The target is the iron-sulfur cluster assembly protein CyaY from Burkholderiales.

Target sequence: MNDLPQTDYLSLADAMLSRVEAAADAVDIDSKREGSVLTLELDNDEKIIINLQAPLQELWLASKSGAHHFRYGAGQWLDTRSGLRFEDLVQQAVRQQGGPLLAPL

Starting nanobody binder, numbered sequentially along the chain: QLQLVESGGGLVQAGGSMRLSCAASGSISGYIMGWHRQAPGKQRELVAAIGDDRTHYDDSVKGRFTISRDNTKNTVYLQMNSLKVEDTAVYYCARYDKFNWFKKYWGQGTQVTVSS

Here is the predicted structure of the unmutated complex.
């Protein structure tokens, strides 16, 4: 089990939200950050939601195509079911909902 | 309004076992559920949390406590084995908000007292 101290989890997860926020801004995707929840606002009222879930030490991604839960291990946020990287799945979600790809995360 | 009711607490000797239950008045499916505890003079702390099939435990209880859920009964359980005097606390059930993890619905709590 790759459990982190809670402060490390919070720092890493908050940093990833900030990286997504900056990457979206770099390509003019509107975003809204409310604490531990980041919402990307795409065209036609489509949204992608990224949030922390501290009790499970997870990072969550919700999009039109579904939801994914990530845990941090070996320097990466990895999907708990597929093992795919958070960075790849968020780009996939943005592309699937018709947005420009985010700047590199 | 969602209500959470804990049961199963009481007095137990160190080394013993106890199972707590938390009955919810509404659906818990799709929500993270958790057990917290508060010892006298201390802040309430997370003991264990459960999502669908994903769990997380505080290091102090890992290997001794098991969280589980039955969504058809809207009930969450905490099996506590190898109890220590340090586990003495009021145990609270919580349902986490789907988006804002710091936002929770709390139960009333059940007292667990571990005697040496």

All structures and effects on binding described here are computed by a model, not measured.

## Step 1: Ile32 to Leu

The binder's Ile32, in CDR1, rests against target Gln53, Pro55, Leu56 and Trp60. What happens when it becomes its isomer, Leu?

Computed binding falls sharply, and the model can no longer place the binder reliably. The site may need the shape of isoleucine, which branches closer to the backbone than leucine does. The starting design is kept.

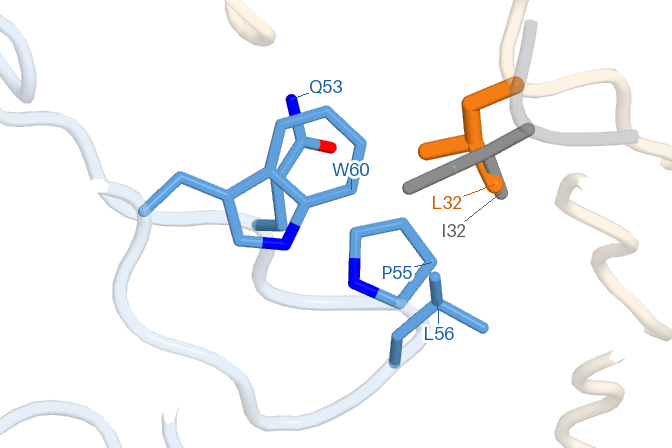
Ile32 to Leu, with the old side chain gray, the new one orange, and target Gln53, Pro55, Leu56 and Trp60 blue. The close-ups each come from a single predicted structure, whose polar contacts are dashed; a bond that most other predictions lack is treated as absent in the text.

## Step 2: Trp101 to Arg

In CDR3, the binder's Trp101 lies along target Leu52, Gln53, Ala54 and Pro55. How does Arg fare in its place?

Computed binding goes far down, leaving no dependable structure of the complex, so Trp stays. A flexible, charged side chain is probably a poor cover for this largely nonpolar stretch.

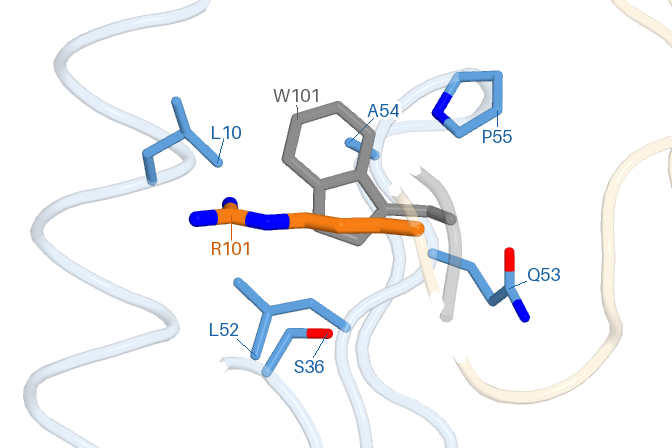
Trp101 to Arg, beside target Leu52, Gln53, Ala54 and Pro55.

## Step 3: Thr55 to Trp and Phe99 to Leu

The binder's Thr55, in CDR2, makes a backbone hydrogen bond to target Arg71. Its Phe99, in CDR3, makes one to target Asn51 and leans on Ile49. What follows from Thr55 to Trp together with Phe99 to Leu?

Computed binding goes up, and both substitutions are carried forward. The two backbone bonds survive, though the Ile49 contact is lost. Elsewhere, binder Asp53 gains a salt bridge to target Arg81, and binder His56 now touches and hydrogen-bonds to target Asp3. CDR2 may be sitting more snugly, but this step cannot credit either substitution alone.

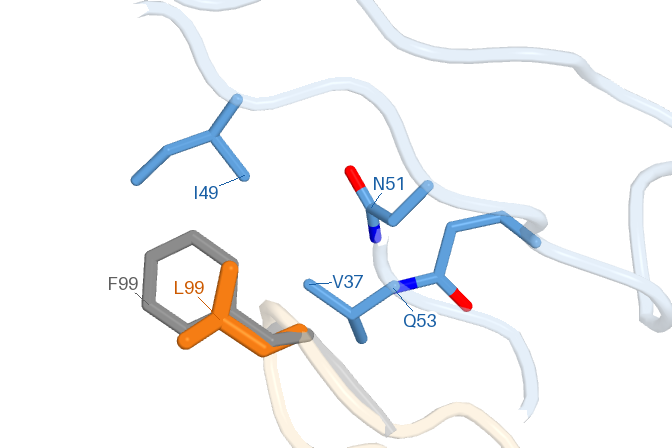
Phe99 to Leu, with target Val37, Ile49, Asn51 and Gln53.

## Step 4: Ile32 to Met

The binder's Ile32 still meets target Gln53, Pro55, Leu56 and Trp60. What does the longer, unbranched Met do here?

It sends computed binding steeply down, with no trustworthy placement of the binder, and is dropped. As with Leu, hydrophobic character alone seems insufficient.

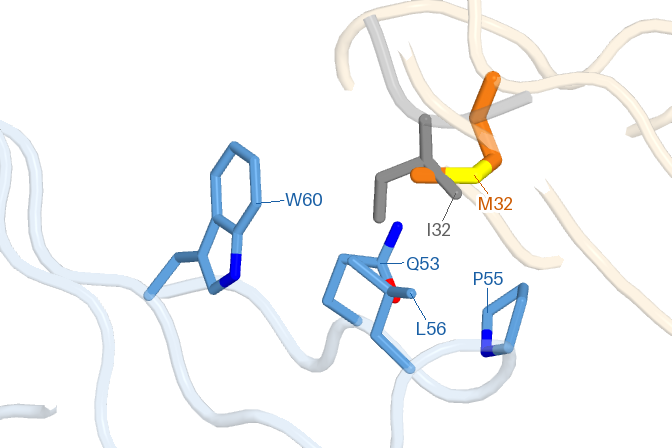
Ile32 to Met, among target Gln53, Pro55, Leu56 and Trp60.

## Step 5: Ile32 to Gln and His56 to Leu

Binder Ile32 has the same four neighbours, while His56, in CDR2, touches target Asp3, Pro55, Leu56 and Gln57 and hydrogen-bonds to Asp3. What comes of pairing Ile32 to Gln with His56 to Leu?

There is a large drop in computed binding, and neither is kept. No convincing complex is predicted. Gln brings a polar amide to a mostly nonpolar patch and the Leu side chain cannot hydrogen-bond, so either could be responsible.

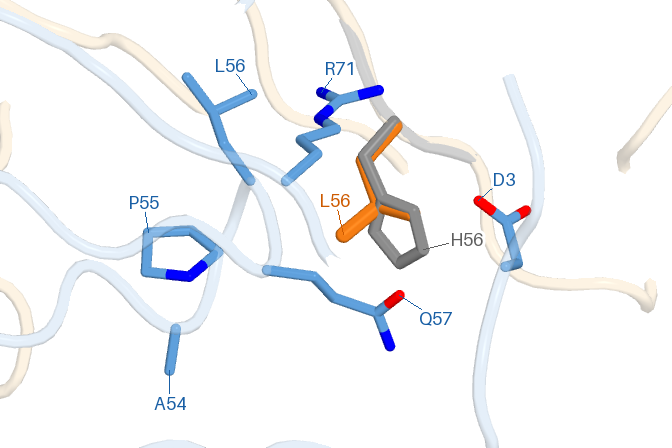
His56 to Leu, laid onto the earlier design's pose near target Asp3, Pro55, Leu56 and Gln57.

## Step 6: Trp101 to Tyr

The binder's Trp101 covers the target from Leu52 to Pro55. What is the effect of Tyr, a smaller aromatic residue?

Computed binding rises, and Tyr101 joins the best design so far. It keeps target Leu52, Ala54 and Pro55, and in this structure trades Gln53 for Ser36. Given the result with Arg, a flat ring appears to suit this surface, and tyrosine's may fit it more neatly.

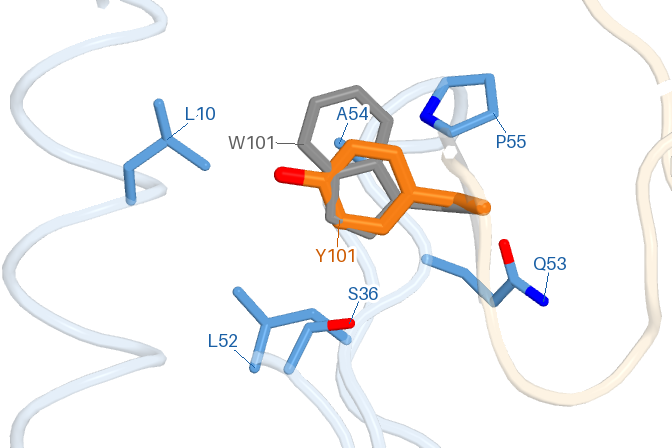
Trp101 to Tyr, with target Ser36, Leu52, Gln53, Ala54 and Pro55.

## Step 7: Ala49 to Phe and His56 to Asn

In the binder's CDR2, Ala49 touches target Pro55, and His56 contacts target Asp3, Leu56 and Gln57. How does the design respond to Ala49 to Phe plus His56 to Asn?

Computed binding plunges, the binder's position becomes uncertain, and the pair is discarded. Phe may crowd target Pro55, or the shorter Asn may miss its partners; the two effects cannot be separated.

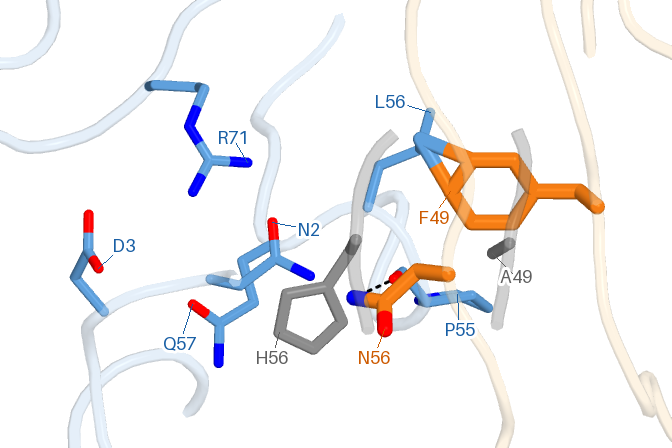
Ala49 to Phe and His56 to Asn, near target Asp3, Pro55, Leu56 and Gln57.

## Step 8: Gly30 to Ala and Ile50 to Glu

Binder Gly30, in CDR1, only grazes target Trp60, and binder Ile50, in CDR2, just brushes target Leu56. What do Gly30 to Ala and Ile50 to Glu do together?

They bring computed binding down and are not kept. Ala30 has no consistent contact, and Glu50 remains at the fringe of Leu56. Binder Leu99 picks up target Val37, but binder Ile32, Asp53 and Lys98 lose their links to target Pro55, Arg81 and Asn51, respectively. One or both substitutions may shift the loops.

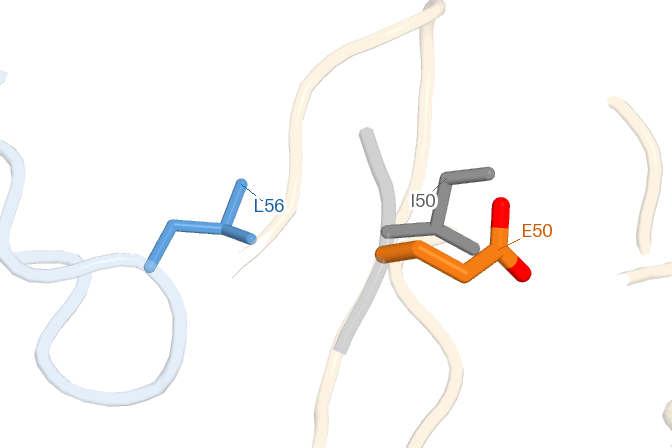
Ile50 to Glu, beside target Leu56.

## Step 9: Lys98 to Arg

The binder's Lys98, in CDR3, forms backbone hydrogen bonds to target Asn51 and Gln53. Where does a change to Arg lead?

Computed binding is about the same, and Lys stays. Arg makes both bonds too, probably because they depend on the main chain.

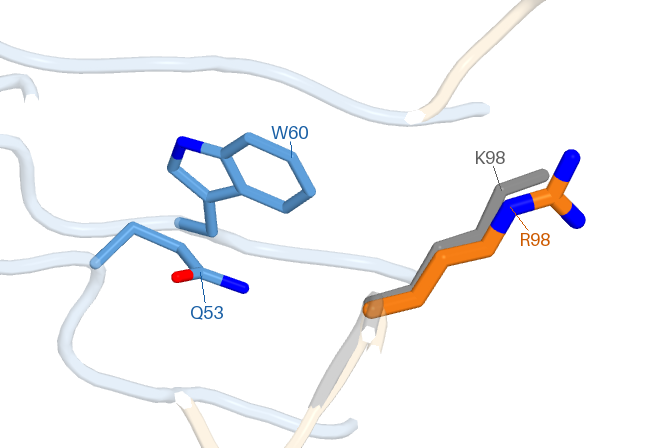
Lys98 to Arg, with target Gln53 and Trp60.

## Step 10: Arg54 to Gln

In CDR2, binder Arg54 lies against target Glu58, His69 and Thr80, with a salt bridge to Glu58 and a hydrogen bond to His69. What happens with neutral Gln?

Computed binding goes down, so Arg is retained. Gln touches target Arg71 and Thr80 but loses Glu58 and His69, suggesting that arginine's charge and reach matter here.

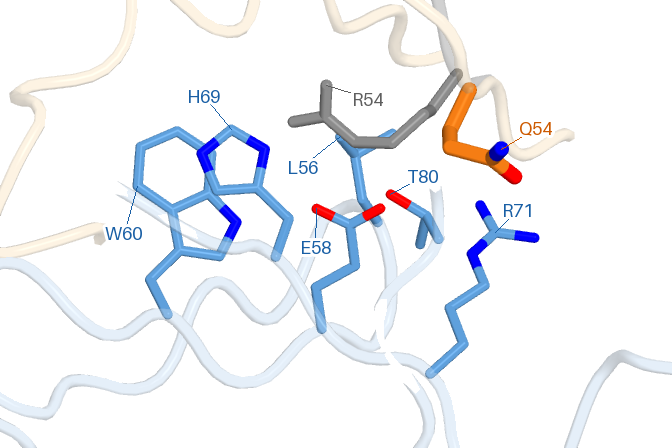
Arg54 to Gln, among target Glu58, His69, Arg71 and Thr80.

## Step 11: Gly51 to Pro

The binder's Gly51, in CDR2, has only glancing contact with target Leu56. What does Pro do at this position?

Computed binding drops a long way, with no reliable bound arrangement, and Gly remains. Proline's ring restricts the backbone and removes its amide hydrogen, which may distort the loop.

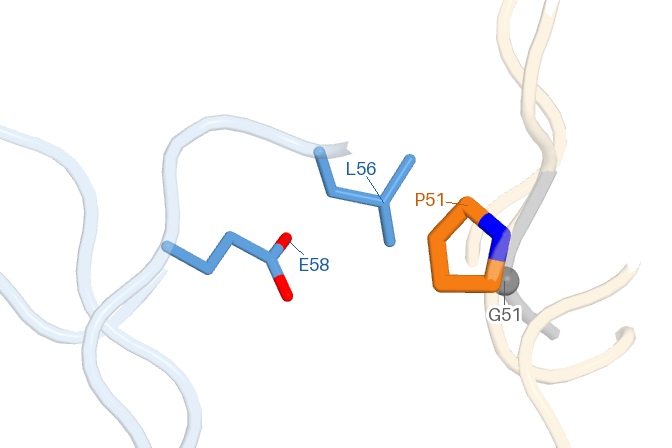
Gly51 to Pro, laid onto the earlier design's pose beside target Leu56 and Glu58.

## Step 12: Gly51 to Met

What if the same binder Gly51, at the edge of target Leu56, becomes Met?

Computed binding hardly moves, and Met is not adopted. It reaches target Trp60, but binder Asp53 loses its salt bridge to target Arg81, and binder Arg54 comes near the like-charged target Arg71. These changes may cancel. Since a large side chain is tolerated, proline's problem was probably its backbone.

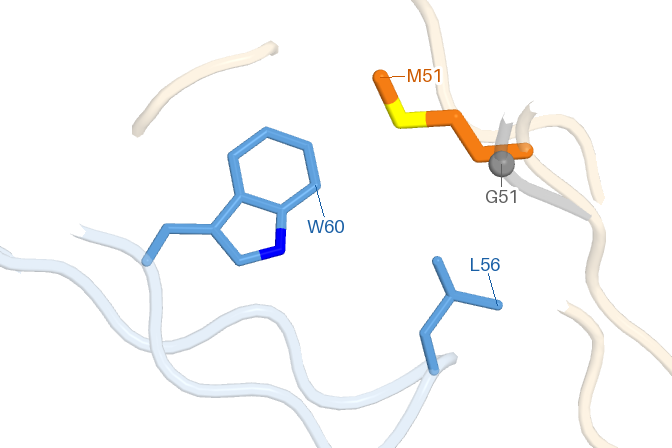
Gly51 to Met, with target Leu56 and Trp60.

## Step 13: His56 to Arg

Binder His56 hydrogen-bonds to target Asp3 and sits against Asp3, Leu56 and Gln57. How does Arg compare?

Computed binding goes up, making this the best design so far. Arg keeps all three neighbours and now hydrogen-bonds to the backbone of target Pro55. Binder Ala49 gains contact with target Leu56, while binder Arg54 loses its packing against target Glu58. The gain plausibly comes from the new bond and from a positive charge near the acidic Asp3.

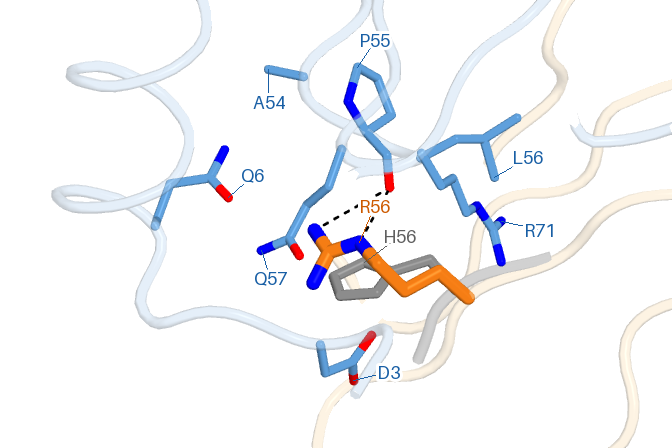
His56 to Arg, near target Asp3, Pro55, Leu56 and Gln57.

## Step 14: Arg56 to Tyr

The binder's Arg56 now spans target Asp3, Leu56 and Gln57 and bonds to the Pro55 backbone. What results from putting Tyr there?

Computed binding declines, and Arg keeps its place. Tyr merely skims target Pro55 and Leu56, and binder Ala49 loses Leu56, although binder Arg54 settles back against target Glu58. The stiff, neutral ring seems unable to reach arginine's partners.

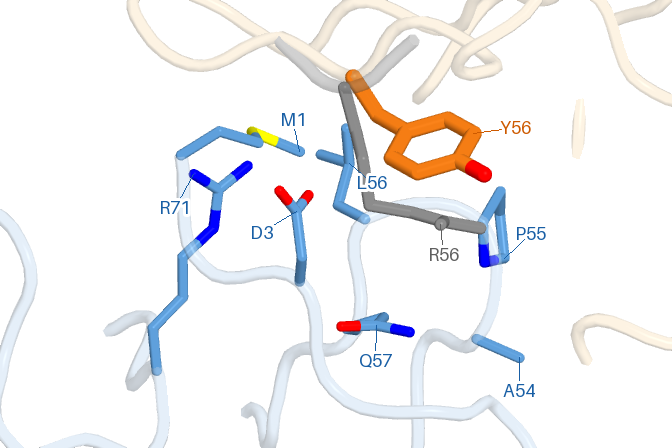
Arg56 to Tyr, with target Asp3, Pro55, Leu56 and Gln57.

## Step 15: Asn100 to Thr

In CDR3, binder Asn100 lightly brushes target Ser36 and Val37. What is the effect of Thr?

Computed binding stays roughly level, and Asn is kept. Thr makes equally faint contact, so this side chain probably contributes little.

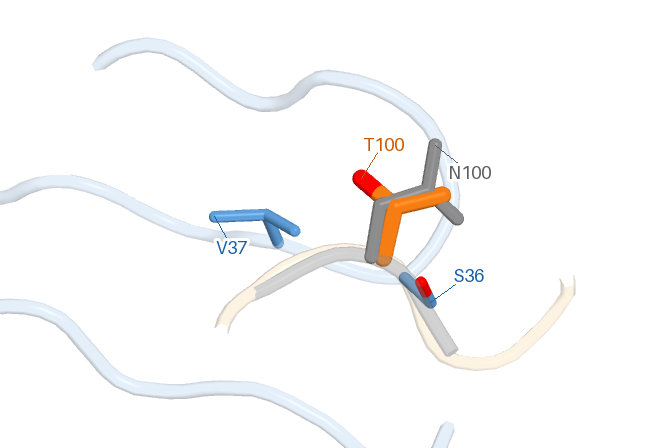
Asn100 to Thr, beside target Ser36 and Val37.

## Step 16: Leu99 to Phe

Binder Leu99 holds target Asn51 through a backbone hydrogen bond. What happens when it returns to the original Phe?

Computed binding is essentially unchanged, so Leu stays. Phe keeps the bond and regains target Ile49 without evident benefit. This suggests that Thr55 to Trp drove the gain in step 3, although the design has changed since then.

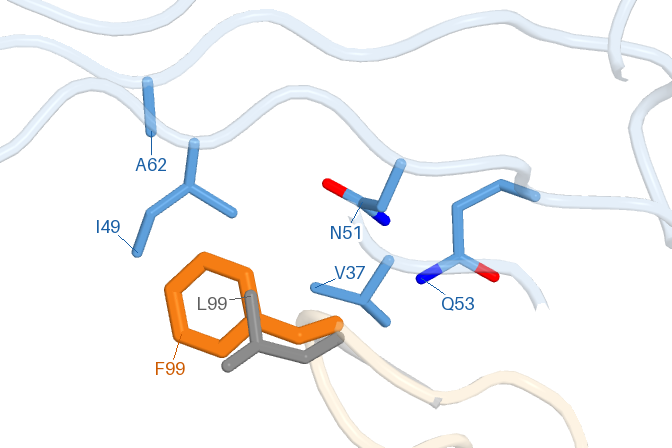
Leu99 to Phe, with target Val37, Ile49, Asn51 and Gln53.

## Step 17: Ile32 to Trp and Leu99 to Arg

Binder Ile32 nestles among target Gln53, Pro55, Leu56 and Trp60, and binder Leu99 has its backbone bond to target Asn51. What do Ile32 to Trp and Leu99 to Arg bring?

Computed binding goes down heavily, no credible complex emerges, and both are set aside. Earlier results at position 32 make the bulky Trp the likelier cause, but Arg99 has not been tested alone.

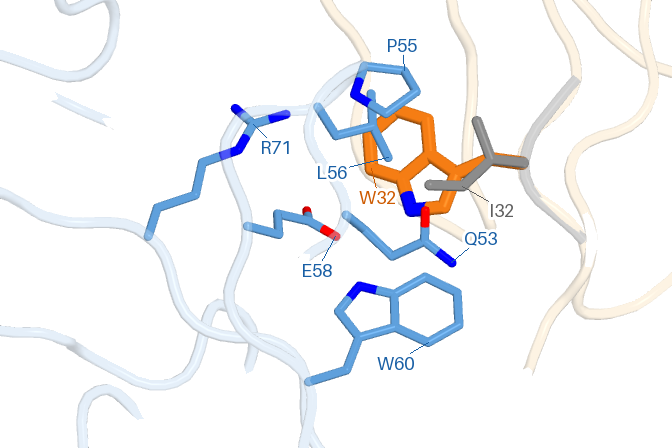
Ile32 to Trp, laid onto the earlier design's pose among target Gln53, Pro55, Leu56 and Trp60.

## Step 18: Tyr96 to Phe

The binder's Tyr96, in CDR3, rests on target Pro55. How does Phe, which lacks the hydroxyl, perform?

Computed binding holds about steady, and Tyr is retained. Phe meets Pro55 too, so the ring appears to supply the contact.

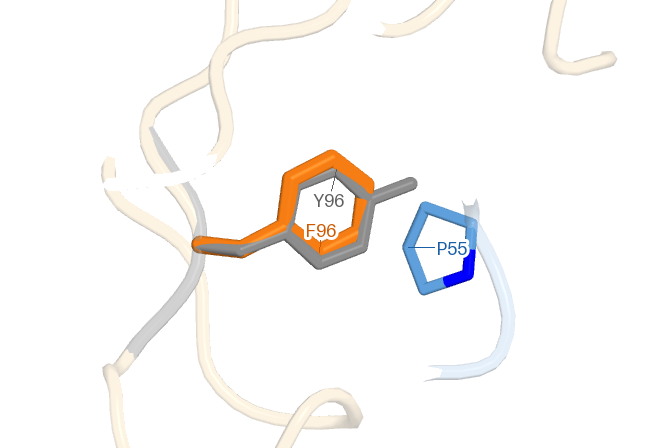
Tyr96 to Phe, beside target Pro55.

## Step 19: Tyr96 to Trp

What if binder Tyr96, still against target Pro55, becomes the larger Trp?

There is little change in computed binding, and Tyr again stays. Trp keeps the Pro55 contact, while binder Ala49 loses target Leu56 and binder Tyr101 loses target Pro55. The bigger ring may nudge its neighbours for no net gain.

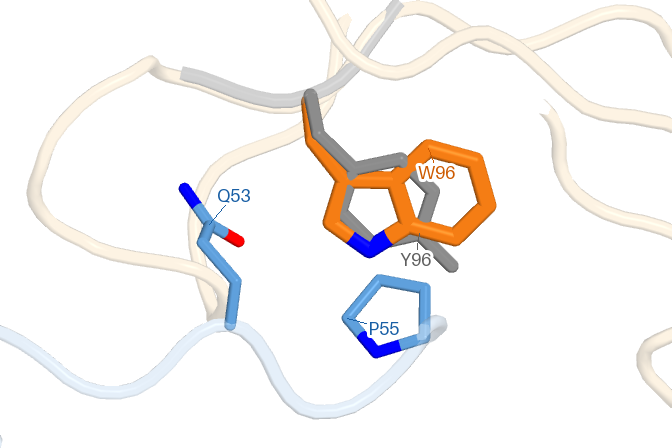
Tyr96 to Trp, with target Gln53 and Pro55.

## The resulting design

The best design overall carries Thr55 to Trp, His56 to Arg, Phe99 to Leu and Trp101 to Tyr. Its computed binding is far above that of the start, and its interface is predicted with confidence.

Final sequence: QLQLVESGGGLVQAGGSMRLSCAASGSISGYIMGWHRQAPGKQRELVAAIGDDRWRYDDSVKGRFTISRDNTKNTVYLQMNSLKVEDTAVYYCARYDKLNYFKKYWGQGTQVTVSS

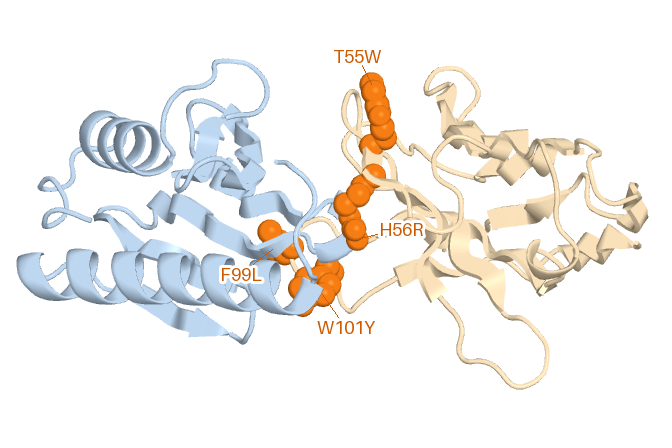
The whole final complex, with the target pale blue, the binder pale orange and the side chains that differ from the start as orange spheres.

## What this target wants from a binder

The predictions favor a close, nonpolar fit around target Pro55 and Leu56, supplied by binder Ile32, Leu46, Ala49, Tyr96 and Tyr101. Position 32 appears to need Ile, since even Leu and Met are very costly. Position 101 does best with Tyr among the residues tried, while position 96 accepts Tyr, Phe or Trp.

In CDR2, the predictions favor Arg54 for its salt bridge to target Glu58, and Arg56 for its reach to target Asp3 and the Pro55 backbone. Binder Trp55 probably helps, though its own unchanged backbone bond does not explain why. Binder residues 97 to 99 hold target Asn51 and Gln53 through backbone bonds, and positions 98 to 100 tolerate the conservative substitutions tried.

The changes to avoid, by these predictions, are replacing binder Ile32 or placing Pro at 51, Gln at 54, Tyr at 56 or Arg at 101. Phe49 with Asn56, and Ala30 with Glu50, are disfavored as pairs, with the share of each substitution unknown.